# Editing a minibinder against a DUF192 domain-containing protein

A lone tryptophan on a loop marked the binding site on this target, a DUF192 domain-containing protein from unclassified candidate division NC10. Around it lay an open strand edge, several charged side chains and a short helix.

Target sequence: MMMGRSGIWLVPLMLVALAAPAPPVGGVEVNPPLPTAPMVIAGRVSLTVELARTPEQQIRGLSGRPGLKSGNGMLFVYDRPQPVSIWMKDMRFPLDIVWIRDGRIVKLEKNAPPLTPAGPERIYTATADLVLEVPAGFTGRKRIRVGDMVRASLP

Starting minibinder, 63 residues: MIVEFMGKKIDIDDPDYTVKDKRVLKAEDESPVLGLKLESKKGKLAVVFINLDTLEPISLIIF

The predicted pose of the binder on its target:
Amino acid sequence: MMMGRSGIWLVPLMLVALAAPAPPVGGVEVNPPLPTAPMVIAGRVSLTVELARTPEQQIRGLSGRPGLKSGNGMLFVYDRPQPVSIWMKDMRFPLDIVWIRDGRIVKLEKNAPPLTPAGPERIYTATADLVLEVPAGFTGRKRIRVGDMVRASLP
Amino acid sequence: MIVEFMGKKIDIDDPDYTVKDKRVLKAEDESPVLGLKLESKKGKLAVVFINLDTLEPISLIIF
């Protein structure tokens, strides 16, 4: 870790492995394809989400991925409501981040950008039992709002 | 310093840990947040985030 408050340029720790993957390509560990499940928001918006359940999967998230197909996302699954902190380190595209608690959206962060050398690294936190990450703009185009119901068929 | 979060505890000053990564982030209210990646001599990893204004943990993950 580089020392100095303004000069800390270390790779973030929210990168994860389900299995012991090969060494990181380009210094970023990338989740392999994860098991998926269907998800419906507001009774009308259908998507397919990869399930990040283990600490390793959750730390890696979507870091290093080139993008997501339309209608796809990643769902971070927790066994009970807890503060969940999300950051954008090693992301290659911007995200909409959706915190869900007890089947309802409680926080929505739109257009969270990938980190740039010029800007501060941001961390976004809310209490949730599920967090959904989708490509930026999805929630606006689908008119998804705080308070919307969420159903996911989790195995 | 003992960090406790969601029923888990870690002493981030324990000499068994080596700091593998250290960074400062900004929370939404502009508070500085310390992020640490720690590795024990047995190879266990821990990730911790601490709000530096309040000294409260906002995340602790033990592998």

All structures and effects described here came from comparing computer predictions, and none was measured.

At the start, binder Leu25 and Phe49 rested against that tryptophan, target Trp87, and against target Ile123. Binder Lys26 paired its backbone with target Glu121 and Ile123. Binder Phe5 and Met6 covered target Pro83, while binder Val47, Ile61 and Phe63 met the helix. This was the first working design.

## 1. Glu28Met/Ser59Glu

Glu28Met/Ser59Glu was predicted to be deleterious. Binder loop residue Glu28 had formed a salt bridge with target Lys107 and a hydrogen bond to the backbone of target Thr125, whereas Ser59 only grazed target Ser85. Methionine cannot replace those polar contacts, a plausible cost, although the candidate could not be placed reliably.

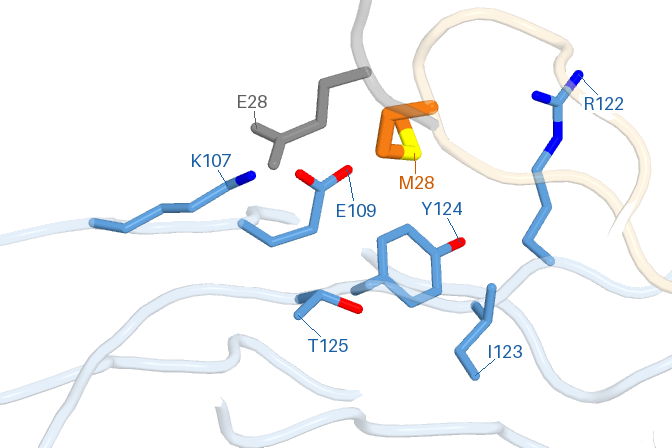
Glu28Met near target Lys107, Tyr124 and Thr125, with the old side chain gray, the new one orange and target residues blue. Throughout, dashed lines are the polar contacts of just the one model drawn; only those that persist from model to model count as bonds in the text.

## 2. Ala27Tyr/Ile58Ser

Predicted binding was reduced by Ala27Tyr/Ile58Ser. Both binder strand residues had lightly brushed the region around target Ile123. No dependable pose emerged, so crowding by tyrosine and loss of hydrophobic support from isoleucine remained guesses.

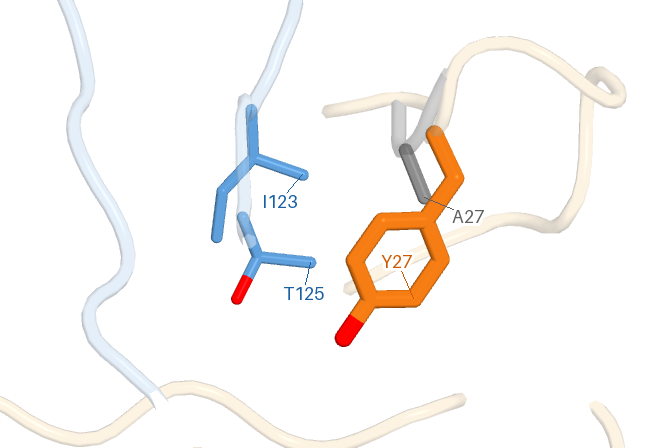
Ala27Tyr beside target Ile123 and Thr125.

## 3. Leu36Glu/Phe49Glu

Leu36Glu/Phe49Glu was computed to be unfavorable, and its placement was uncertain. Binder Phe49, on strand 5, had covered target Trp87 and Ile123, a greasy surface where burying a carboxylate would probably be costly. Leu36 had no consistent target contact but may have supported the binder's fold.

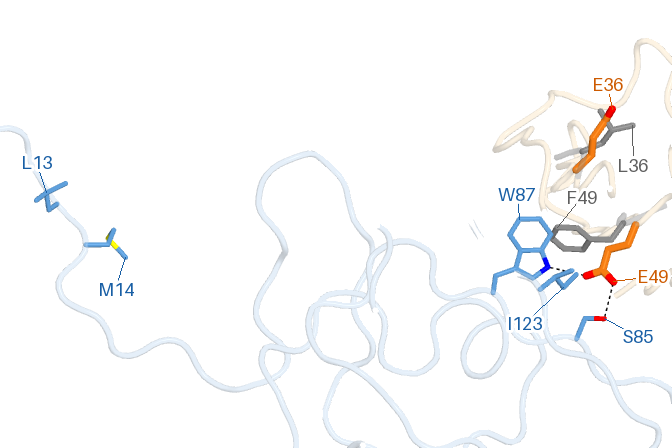
Phe49Glu and Leu36Glu with target Ser85, Trp87 and Ile123.

## 4. Met6Ser/Glu30Arg

The Met6Ser/Glu30Arg candidate was expected to be a weaker binder. Met6 had lain against target Gln82 and Pro83, and Glu30 had paired with target Arg122. Serine offers less packing surface, and arginine could turn attraction into repulsion, though there was no trustworthy pose to confirm either idea.

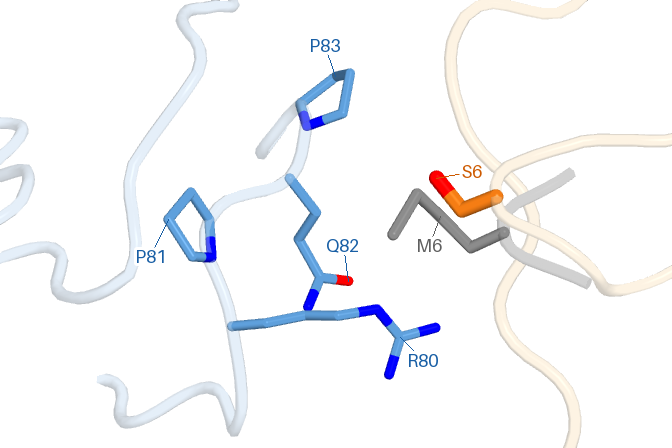
Met6Ser beside target Gln82 and Pro83.

## 5. Val24Ile/Glu28Thr

Val24Ile/Glu28Thr was predicted to be neutral and was not kept. Binder position 24 made no lasting contact with either side chain. The binder shifted, and Thr28 only skimmed target Lys107 and Glu109. Losing attraction to the lysine may have been offset by losing repulsion from the glutamate.

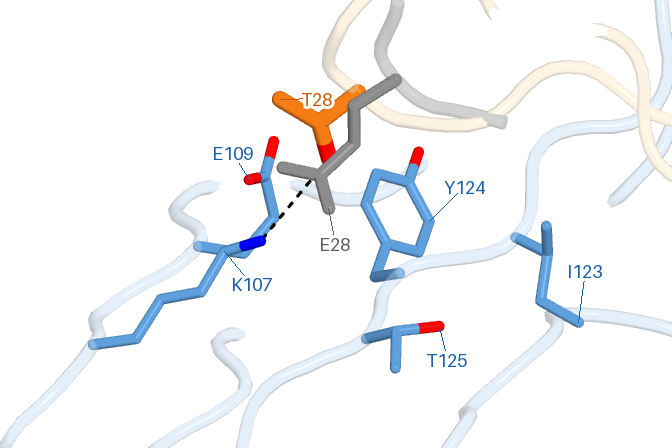
Glu28Thr near target Lys107, Glu109 and Tyr124.

## 6. Met6Tyr/Lys37Glu

Met6Tyr/Lys37Glu was predicted to be strongly beneficial and became the working design. Binder Tyr6 preserved the loop's packing against target Gln82 and Pro83 and added a backbone hydrogen bond with target Arg80. On strand 4, where Lys37 had lacked a stable partner, Glu37 formed a salt bridge with target Lys89.

The binder also repositioned, bringing its Asp21, Arg23 and Leu25 against target Lys89, Leu115 and Arg122, respectively. An aromatic ring suits proline and an acid suits lysine, so either edit could have contributed.

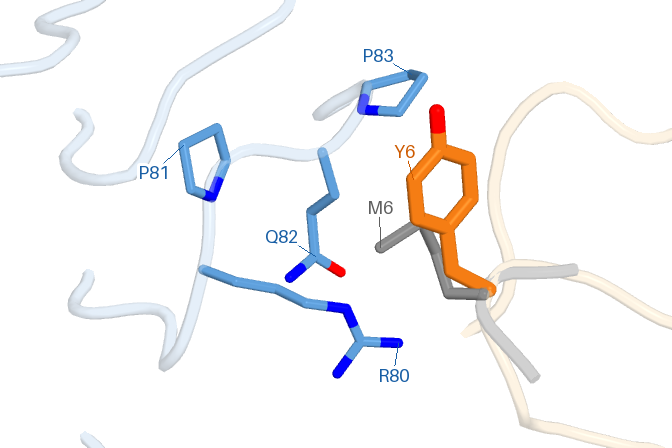
Met6Tyr with target Arg80, Gln82 and Pro83.

## 7. Glu39Lys/Ile61Asn

Predicted binding was unchanged by Glu39Lys/Ile61Asn, so the working design stayed. Binder position 39 remained without a regular partner. On strand 6, Asn61 met target Pro55 and Ile59 as isoleucine had, suggesting that this contact did not require a hydrophobic side chain.

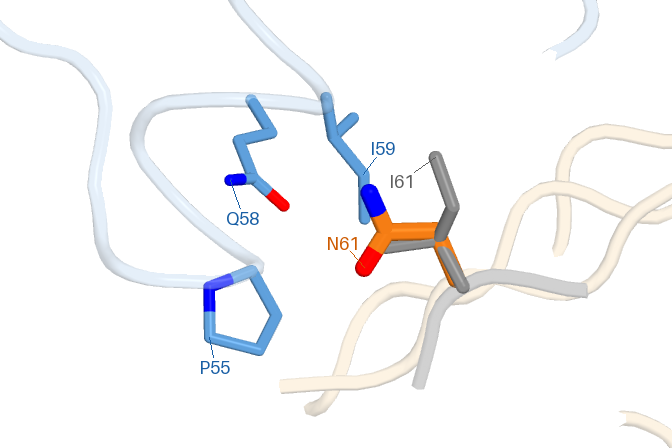
Ile61Asn beside target Pro55 and Ile59.

## 8. Lys26His/Ile58Val

Lys26His/Ile58Val was computed to be favorable and was carried forward. Binder His26 kept the backbone pairing with target Glu121 and Ile123 but gave up packing against target Arg122. Val58 lost isoleucine's backbone hydrogen bond to target Ser85, and neighboring Ser59 settled against that serine. Binder Tyr6 also lost its bond to target Arg80.

Less positive charge near target Arg122 might have helped, but the contacts did not clearly explain the gain.

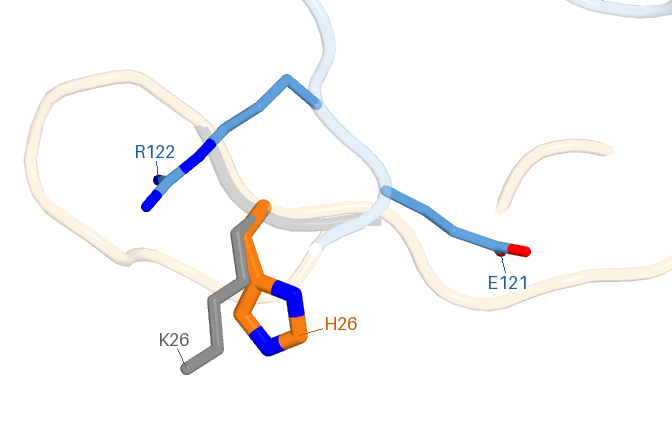
Lys26His beside target Glu121 and Arg122.

## 9. Phe5Leu/Glu28Ser

Phe5Leu/Glu28Ser was predicted to be damaging. On binder strand 1, leucine failed to hold phenylalanine's contact with target Pro83, while Ser28 dropped the salt bridge to target Lys107. Candidate 5 had tolerated losing that bridge, making the missing ring the likelier cause.

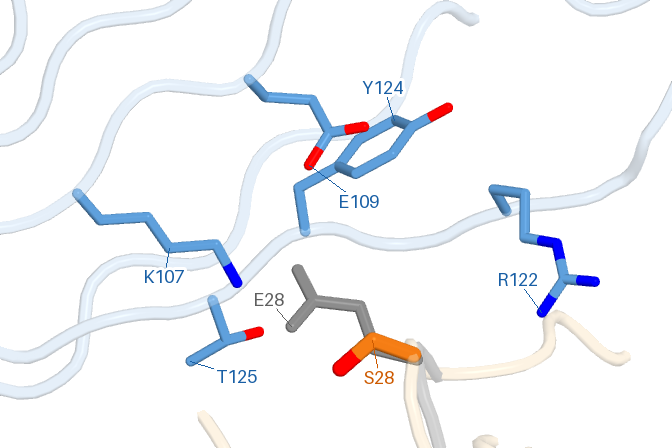
Glu28Ser near target Lys107, Glu109 and Arg122.

## 10. Leu25Gly/Ser59Asn

Predicted binding was sharply reduced by Leu25Gly/Ser59Asn, with no reliable pose. From strand 3, binder Leu25 had touched target Trp87, Leu115, Glu121, Arg122 and Ile123, while Ser59 met target Ser85. Glycine probably hollowed out the central patch and may have loosened the pairing strand.

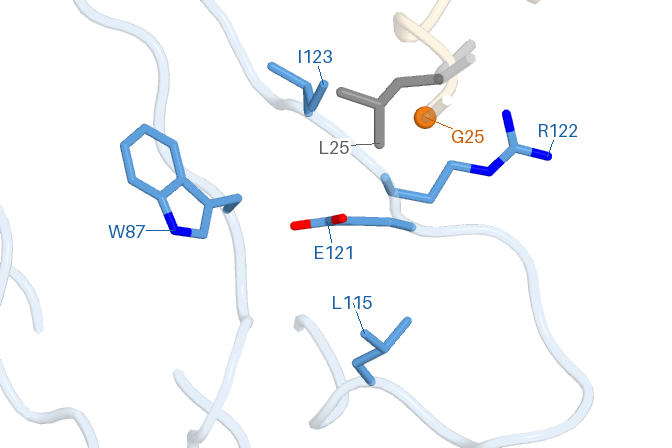
Leu25Gly among target Trp87, Leu115 and Ile123.

## 11. Tyr6Met/Glu37Lys

Tyr6Met/Glu37Lys was predicted to be strongly deleterious. Binder Met6 still reached target Gln82 and Pro83, but position 37 lost its bridge to target Lys89. In the altered pose, binder Arg23 sat near that like-charged lysine, and Leu25 left target Leu115 and Arg122. Reversing candidate 6 supported the pair's value without separating its members.

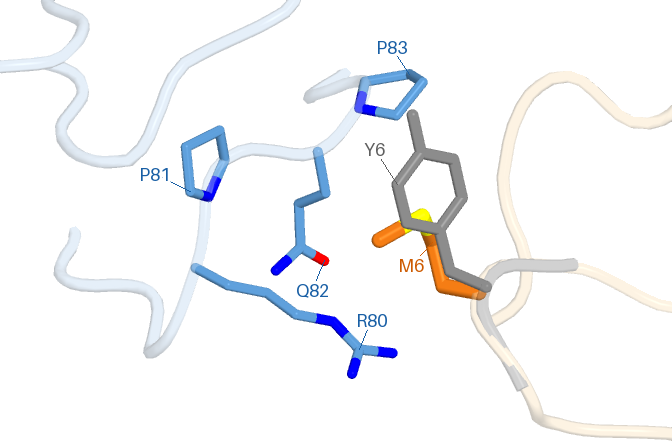
Tyr6Met near target Gln82 and Pro83, with the old binder overlaid on the new pose.

## 12. Phe5Thr/Phe49Asp

Phe5Thr/Phe49Asp was computed to be highly unfavorable and gave no convincing complex. Binder Phe5 had covered target Pro83, and Phe49 had covered target Ser85, Trp87 and Ile123. Small polar replacements presumably stripped packing from both patches, with aspartate also bringing charge to a largely nonpolar surface.

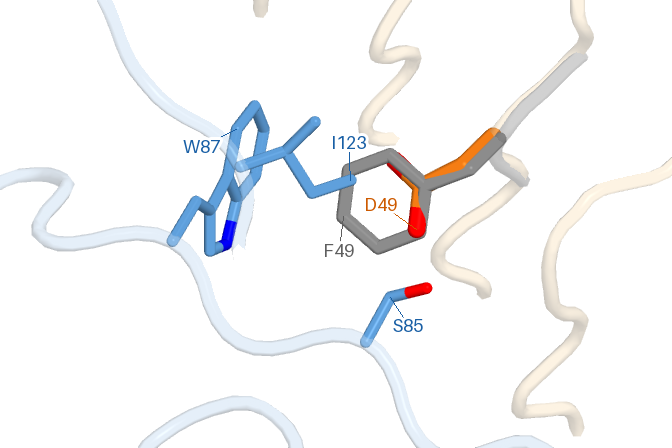
Phe49Asp near target Ser85, Trp87 and Ile123, with the candidate overlaid on the earlier pose.

## 13. Ala46Met/Phe49Ile

The Ala46Met/Phe49Ile candidate was expected to be a much weaker binder, and its pose was unresolved. Isoleucine is hydrophobic but may not have replaced the broad ring against target Trp87 and Ile123. Alternatively, methionine may have crowded binder position 46, where alanine had just reached target Ile59.

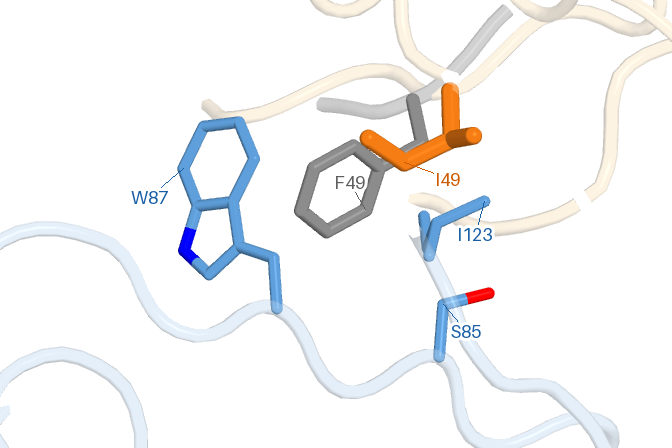
Phe49Ile with target Ser85, Trp87 and Ile123.

## 14. His26Lys/Glu37Leu

His26Lys/Glu37Leu was predicted to be tolerated but was not adopted. Binder Lys26 maintained the backbone pairing. Leu37 could not bridge to target Lys89, but binder Asp21 took over that role, perhaps compensating. An acid at position 37 therefore appeared dispensable here.

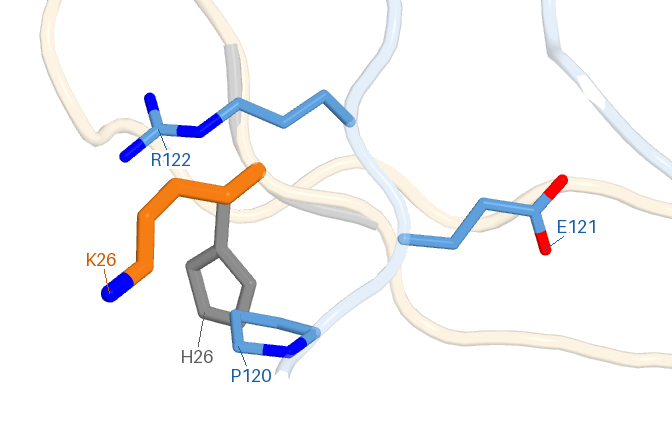
His26Lys near target Glu121 and Arg122, with the old binder overlaid on the new pose.

## 15. Glu30Gln/Ser59Asn

Glu30Gln/Ser59Asn was predicted to be deleterious. Binder Asn59 retained contact with target Ser85, but uncharged Gln30 lost the salt bridge to target Arg122. That loss was a plausible cause, consistent with candidate 4, although binder Glu39 also came near like-charged target Glu29.

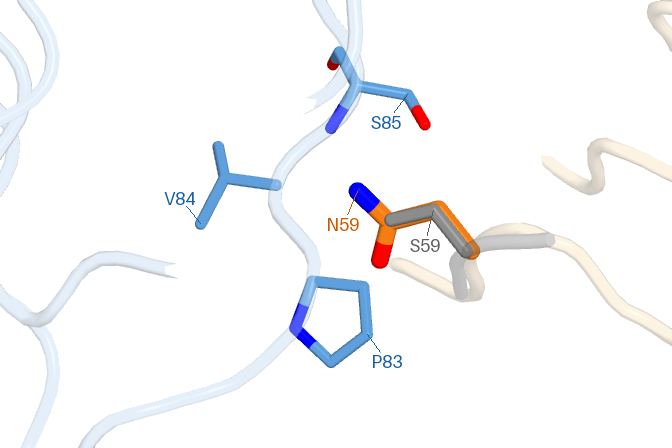
Ser59Asn beside target Pro83, Val84 and Ser85.

## 16. Arg23Asn/Ile61Trp

Predicted binding was greatly reduced by Arg23Asn/Ile61Trp. Binder Arg23 had lain along target Trp87 and Leu115 while bridging to target Glu121, whereas the shorter asparagine scarcely reached the tryptophan. Trp61 still met target Pro55 and Ile59, but the binder moved and Leu25 lost some packing. Either the missing arginine or the added bulk could have been responsible.

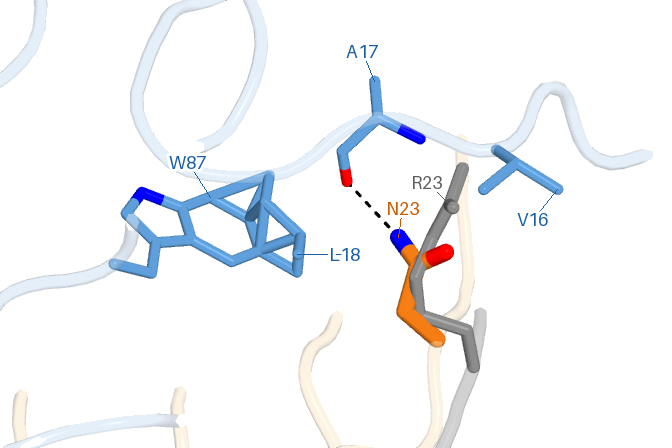
Arg23Asn near target Trp87, with the old binder overlaid on the new pose.

## What the predictions favored

The best design was candidate 8, carrying Met6Tyr/Lys26His/Lys37Glu/Ile58Val. It had a confidently modelled interface and was expected to be a much stronger binder than the start.

Final sequence: MIVEFYGKKIDIDDPDYTVKDKRVLHAEDESPVLGLELESKKGKLAVVFINLDTLEPVSLIIF

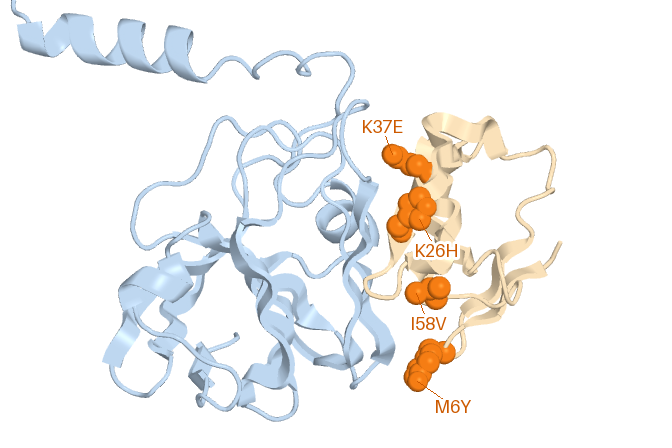
The final complex, with the target pale blue, the binder pale orange and side chains that differ from the start as orange spheres.

The predictions favored a hydrophobic center, with binder Leu25 and aromatic Phe49 over target Trp87 and Ile123, beside backbone pairing at binder position 26. They also favored rings at binder positions 5 and 6 against target Pro83. Around these they preferred complementary charges: binder Arg23 for target Glu121, Glu30 for target Arg122, and an acid at position 37 or 21 for target Lys89. Binder positions 28 and 61 accepted threonine and asparagine, respectively.

Because edits came in pairs, these assignments remained inferences. The changes to avoid appeared to be shrinking or charging the central hydrophobic residues, removing the ring at binder position 5, shortening Arg23, and facing the target's basic residues with positive side chains at binder positions 30 and 37.